# Fitting a minibinder to a helical face of 3-dehydroquinate dehydratase

A protein surface that mixes leucine and valine with glutamine, threonine and glutamate poses a chemical problem. A binder has to cover the nonpolar side chains while leaving their polar neighbours with partners or access to water. Here that surface was a largely helical face of 3-dehydroquinate dehydratase from a Myxococcales bacterium, and the binder was a 63-residue minibinder.

Target sequence: MKIAVLNGPNLNLLGQREPELYGTTTLVDIEQQMQTLAEALRVELTFGQYNGEGELVTALQAADRVDGVILNAAAYTHTSIALRDAVLAIRPPVWGVHLTDPSTREDFRRIDYLADVVFNQTVGRGPEGYLVALQSLIQTLRTEG

Starting binder: SEKERRHLEHTKSFLRRYLAEHGEMPSPRELALVFRDDANDEAEAILAAVRFLNSKAYEEFLQ

Structure prediction before any mutation:
Amino acid sequence: MKIAVLNGPNLNLLGQREPELYGTTTLVDIEQQMQTLAEALRVELTFGQYNGEGELVTALQAADRVDGVILNAAAYTHTSIALRDAVLAIRPPVWGVHLTDPSTREDFRRIDYLADVVFNQTVGRGPEGYLVALQSLIQTLRTEG
Amino acid sequence: SEKERRHLEHTKSFLRRYLAEHGEMPSPRELALVFRDDANDEAEAILAAVRFLNSKAYEEFLQ
């Protein structure tokens, strides 16, 4: 079983910016935690982080050949019809991750172009949300497939 | 709860000892050993360790 973990813009700065909002856990820390869990569950992971919308679109298209996708689209959640169309174009289930709850933030973050096209999502759990998404996606793929 | 508080103190004691012996923090897999007695399998123990690593208690321990 192969799962692609795709991260959108600015997530490479996680752990450095706004520690009151996002904490001190880095993206590398999250990747190590996910890799440890995936090894225990006998799942192969790939990781990518992209600041460019086009790069993230291309990475999502390339994930058509994997069994599942974990996507934190970051700001592009609220702006990208291109990502929405890419999610619709690929066959694997896409599990969305939001570190914070958008409904508690700026009004312009209430628009979510991905919510109705992703298979499921994990919201407002911080870095743990990636691990919850990974476990849930693996369980879904093994019980439905 | 008192069980959770005792386990938290045990986890902190393990971290202090590990850091003194190795000069670095344990990996998530190594930390998971502290959670093994209350877990049904390795994956459950790893998840418990990850929850601690992302907790306020761990953040405060680092300061």

All structures and outcomes came from computational prediction, and none was confirmed by experiment.

At the start, the binder's helix 2 set P28 against target Q32, while its R29 lay on target T36 and formed a salt bridge with E39. Helix 3 supplied the other contacts, through binder E42, A43, I46, V50, R51 and N54. Each trial made one change to the current lead, the best design up to that point.

## Helix 3 beside target E128

Trial 1 changed R to T at position 51, and the design ranked better. Binder R51 had packed against target E128 and formed a salt bridge with it. The threonine still touched E128, now through a hydrogen bond. Elsewhere, binder P28 gained contact with target Q33, and binder N54 with target E128. Exposed salt bridges often contribute little because water competes for both charges, and the shorter side chain may have let the helices settle closer. This design became the current lead.

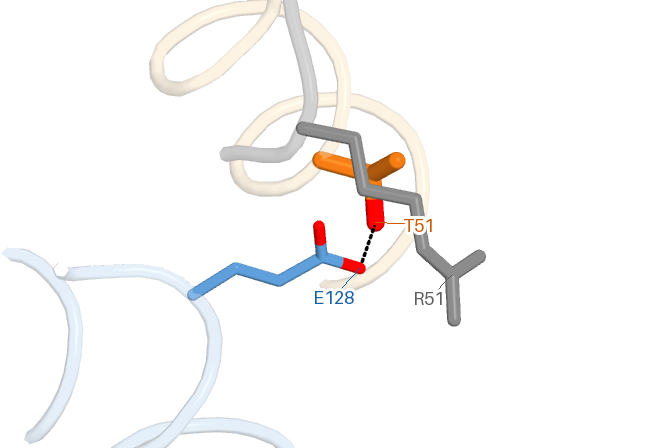
R to T at position 51 beside target E128, with the old side chain in gray, the new one in orange and target residues in blue. The close-ups each come from a single predicted structure, whose polar contacts are dashed; the description keeps to bonds found in a majority of the models.

## The contacts around target Q33

Trial 2, P to K at position 28, ranked far worse. This proline, early in helix 2, had rested on target Q32, Q33 and T36. With lysine, the binder could not be placed reliably, so there were no new contacts to read. A compact ring that restricts the backbone had been exchanged for a long, flexible, charged chain, and either the shape or the rigidity could have mattered.

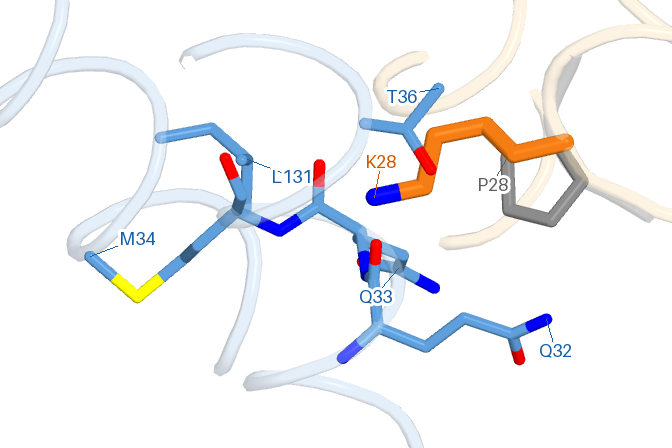
P to K at position 28, overlaid on the earlier pose, with target Q32, Q33, M34, T36 and L131.

In trial 3, V to A at position 50 ranked far lower than the current lead. The valine on helix 3 had packed against target Q33 and L131, whereas the alanine variant had no dependable placement. Removing two methyl groups probably left too little nonpolar surface to fill the space between those residues.

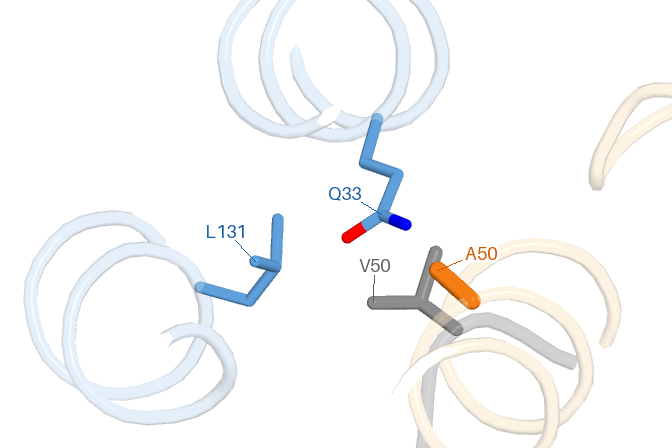
V to A at position 50, superimposed on the earlier pose, with target Q33 and L131.

Trial 4 made the change P to D at position 28 and ranked worse, though by less than lysine had. The proline's fit against target Q32, Q33 and T36 again gave way to an uncertain arrangement. Since both charges lost ground, the likelier common cause was the missing proline.

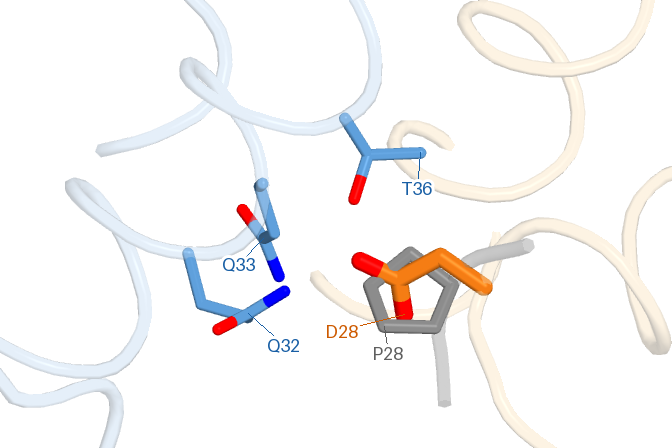
P to D at position 28, with target Q32, Q33 and T36.

With N to S at position 54, trial 5 was expected to be a weaker binder. At the far end of helix 3, the asparagine had hydrogen-bonded to target Q33 and touched P127 and E128. The serine variant's position on the target was unresolved. Serine can also form hydrogen bonds, but it may have been too short to reach a partner.

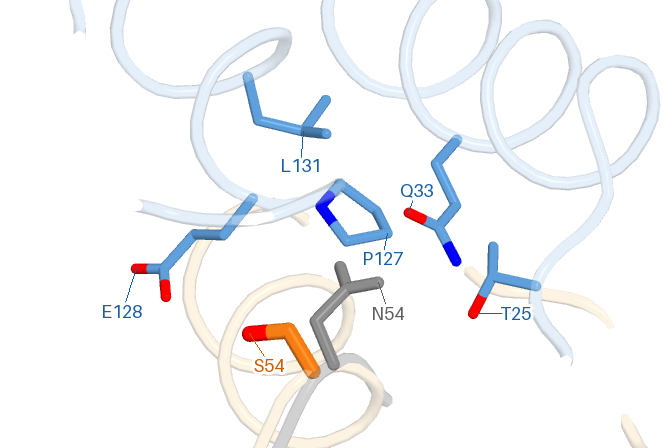
N to S at position 54, laid onto the earlier pose, with target T25, Q33, P127, E128 and L131.

## Helix 3 near target A40 and L41

Trial 6 changed E to L at position 42 and ranked far worse. The glutamate, near the start of helix 3, had only packed against target A40. Leucine might seem a natural neighbour for alanine, yet the prediction found no convincing way to dock this variant.

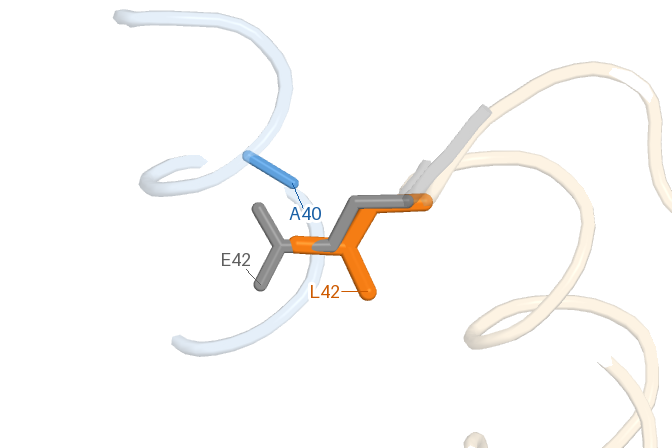
E to L at position 42, with target A40.

Trial 7, E to A at position 42, ranked lower, although the drop was smaller than with leucine. The complex was again too uncertain to show what replaced the contact with target A40. That one contact did not readily explain either result. Acidic residues often stabilise the first turn of a helix, so the glutamate may have served the binder's own structure.

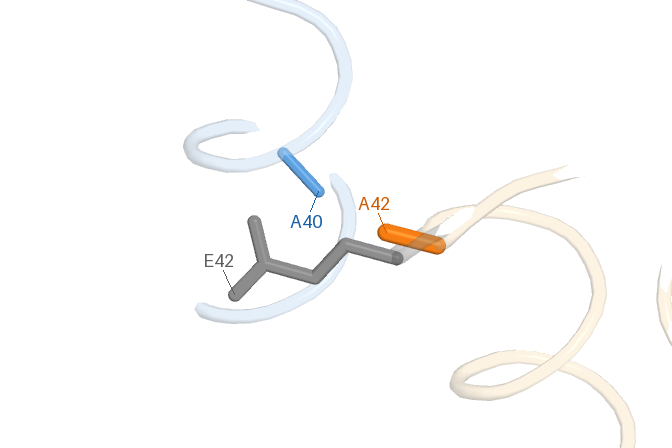
E to A at position 42, with target A40.

In trial 8, A to S at position 43 ranked higher. The alanine on helix 3 had packed on target L41. Serine kept that contact and added a hydrogen bond to target Q135, plausibly a good match for a spot where a nonpolar patch met an amide.

The binder also shifted on the target. Its R29 now lay against target A40 and hydrogen-bonded to that residue's backbone, while coming close to the like charge of target R42. Binder P28 lost its packing on target Q32, Q33 and T36. The gain may therefore have reflected the whole rearrangement as well as the new hydroxyl. The current lead now carried T51 and S43.

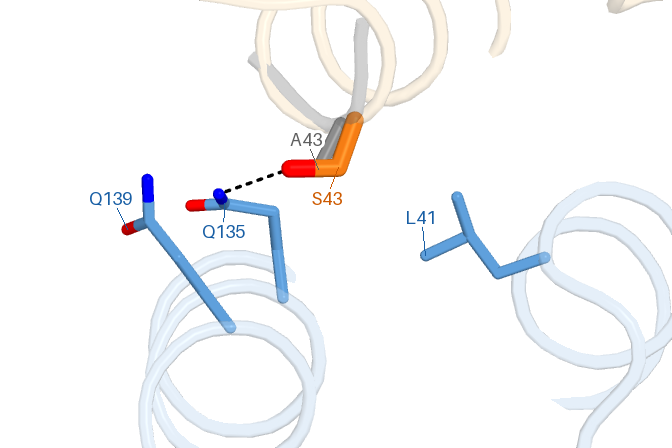
A to S at position 43, with the old binder laid onto the new pose, and target L41, Q135 and Q139.

## Helices 1 and 2 in the shifted pose

Trial 9 repeated P to K at position 28 on this new background, and it ranked far worse. The proline now only grazed target T36 and A40, yet lysine still left the binding arrangement undefined. So large a loss from so light a contact suggested a role in shaping helix 2.

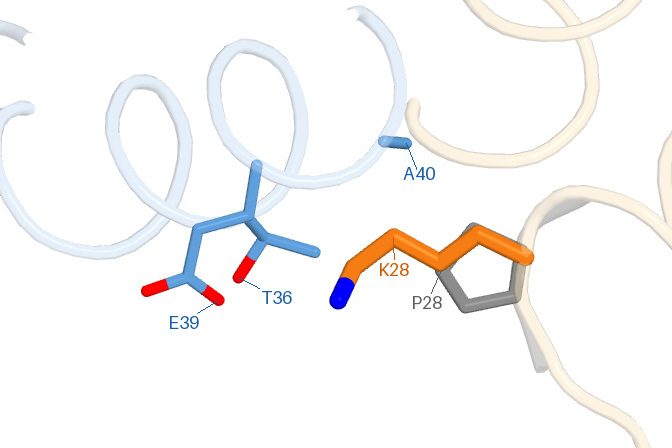
P to K at position 28, overlaid on the earlier pose, with target T36, E39 and A40.

Trial 10 changed T to I at position 11, and the rank stayed about the same. Neither side chain, on helix 1, made lasting contact with the target, so the extra nonpolar surface had no evident partner there. The change was not kept.

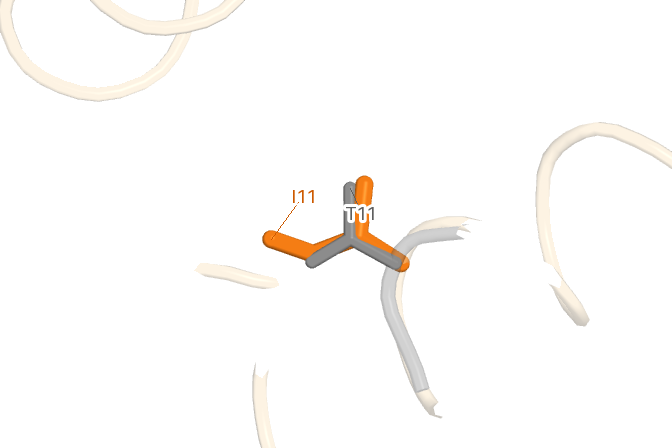
T to I at position 11, with no target residue close enough to be drawn.

P to A at position 28, in trial 11, was expected to give a weaker binder. Where proline had brushed target T36 and A40, alanine brushed only A40. Even a small, uncharged replacement fell short, which fitted the idea that the ring itself mattered. Lysine's length or charge may have added a further cost.

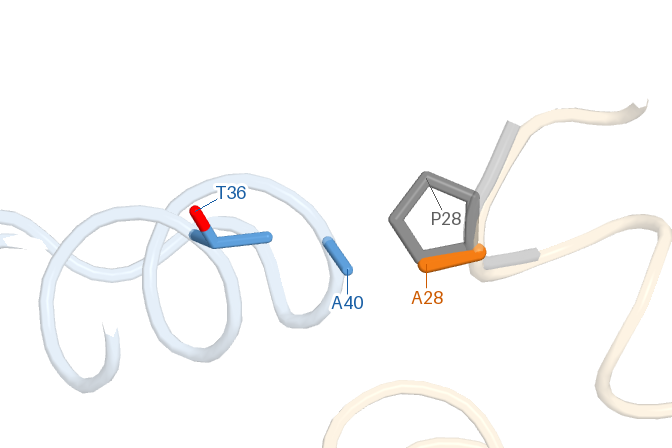
P to A at position 28, with target T36 and A40.

## The end of helix 3 and helix 4

Trial 12 changed N to Y at position 54 and ranked far better. Since the shift, the asparagine had merely packed on target Q33. Tyrosine packed on both Q33 and T36 and also hydrogen-bonded to T36. A broad ring with a polar tip suits such a surface, because it can cover the carbon atoms of polar side chains while still offering them a partner. Together with the earlier serine result, this suggested that reach and contact area counted here. Y54 joined T51 and S43 in the current lead.

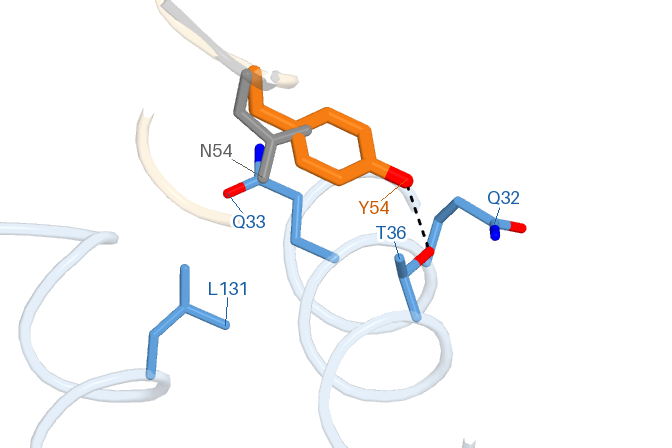
N to Y at position 54, with target Q32, Q33, T36 and L131.

Trial 13, K to P at position 56, left the rank essentially unchanged. This position in helix 4 had no consistent target contact with either residue. Proline often disrupts helices, but is usually tolerated at their beginning, as it appeared to be here. The current lead kept its lysine.

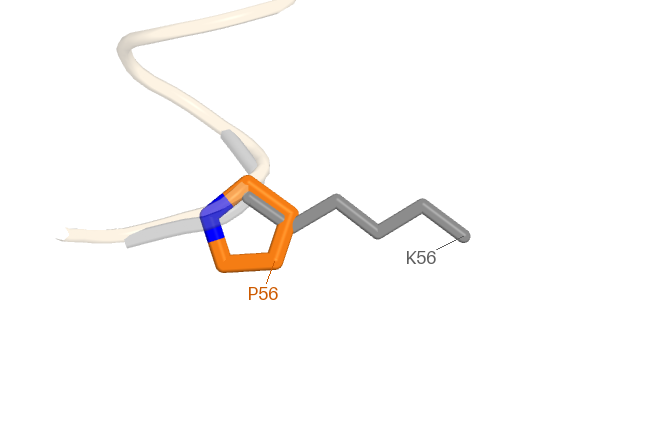
K to P at position 56, with no target residue near enough to be shown.

## The binder surface facing target T36 to L41

Trial 14 tested P to K at position 28 with Y54 present, and it ranked far lower. The proline's light touch on target T36 and A40 was again replaced by a complex that could not be modelled with confidence. The gain at position 54 had not made this change tolerable.

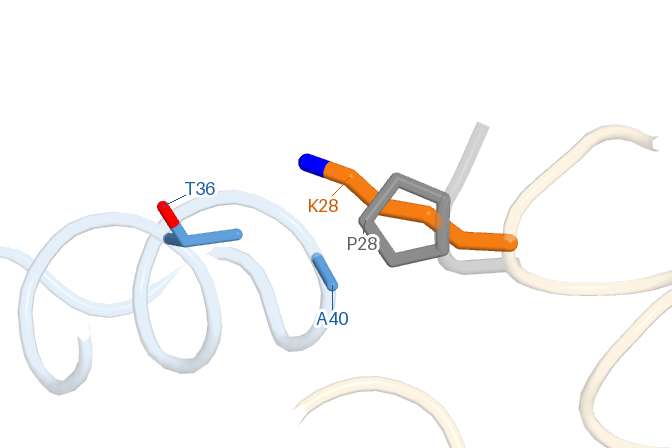
P to K at position 28, with target T36 and A40.

In trial 15, E to D at position 42 ranked far worse. By then the glutamate had no steady target contact, and the aspartate variant lacked a trustworthy placement, so contacts did not explain the loss. Keeping the negative charge was not enough. With leucine and alanine also ranking lower, glutamate's combination of length, charge and helix-forming tendency may have been needed to hold this part of the binder in shape.

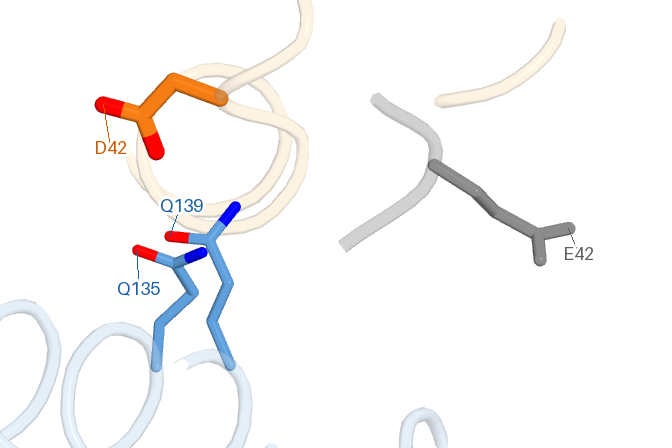
E to D at position 42, superimposed on the earlier pose, with target Q135 and Q139.

Trial 16 changed I to V at position 46 and was expected to be a weaker binder. Both side chains packed from helix 3 onto target L41, and in the variant binder S43 also touched L41. Valine has one carbon fewer, so it probably filled the space less completely, a loss that the added contact did not offset.

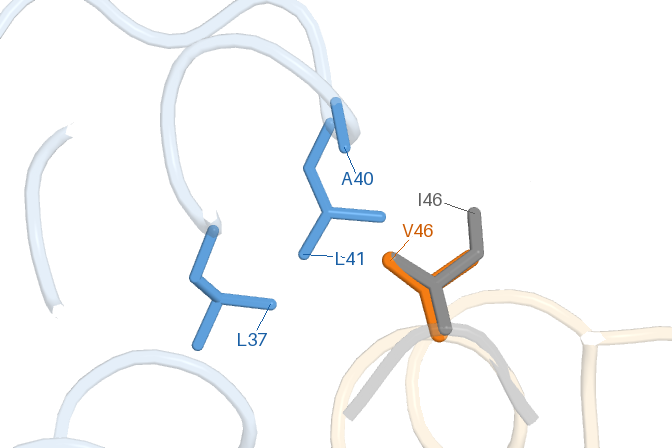
I to V at position 46, with target L37, A40 and L41.

## What this surface asks of a binder

The best design came from trial 12 and carried three changes: R to T at position 51, A to S at position 43 and N to Y at position 54. It ranked far better than the start, and its interface was predicted with confidence.

Final binder: SEKERRHLEHTKSFLRRYLAEHGEMPSPRELALVFRDDANDESEAILAAVTFLYSKAYEEFLQ

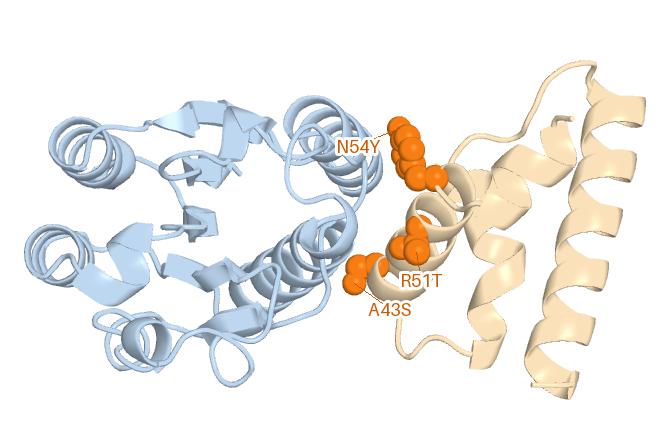
The whole final complex, with the target in pale blue, the binder in pale orange and the side chains that differ from the start as orange spheres.

The predictions favored a well-filled nonpolar centre on helix 3. Binder I46 covered target L41, binder L47 met target L131, V132 and Q135, and binder V50 lay on target T36 and L37. Smaller side chains ranked lower at 46 and, before the shift, at 50, while L47 was never varied.

Around that centre, the predictions favored hydrogen-bonding groups with suitable reach: a small hydroxyl at binder position 43 for target Q135, and a large aromatic with a polar tip at 54 for target Q33 and T36. Binder D41 bonded to target Q139 and binder R29 to the backbone of target A40, though neither was tested. Threonine was preferred over arginine at 51, although it was not among the final contacts.

The changes to avoid, by these predictions, were trimming the nonpolar centre, shortening the side chain at 54, and replacing binder P28 or E42. Those two residues made little or no contact in the final complex, yet every substitute tried for them ranked lower.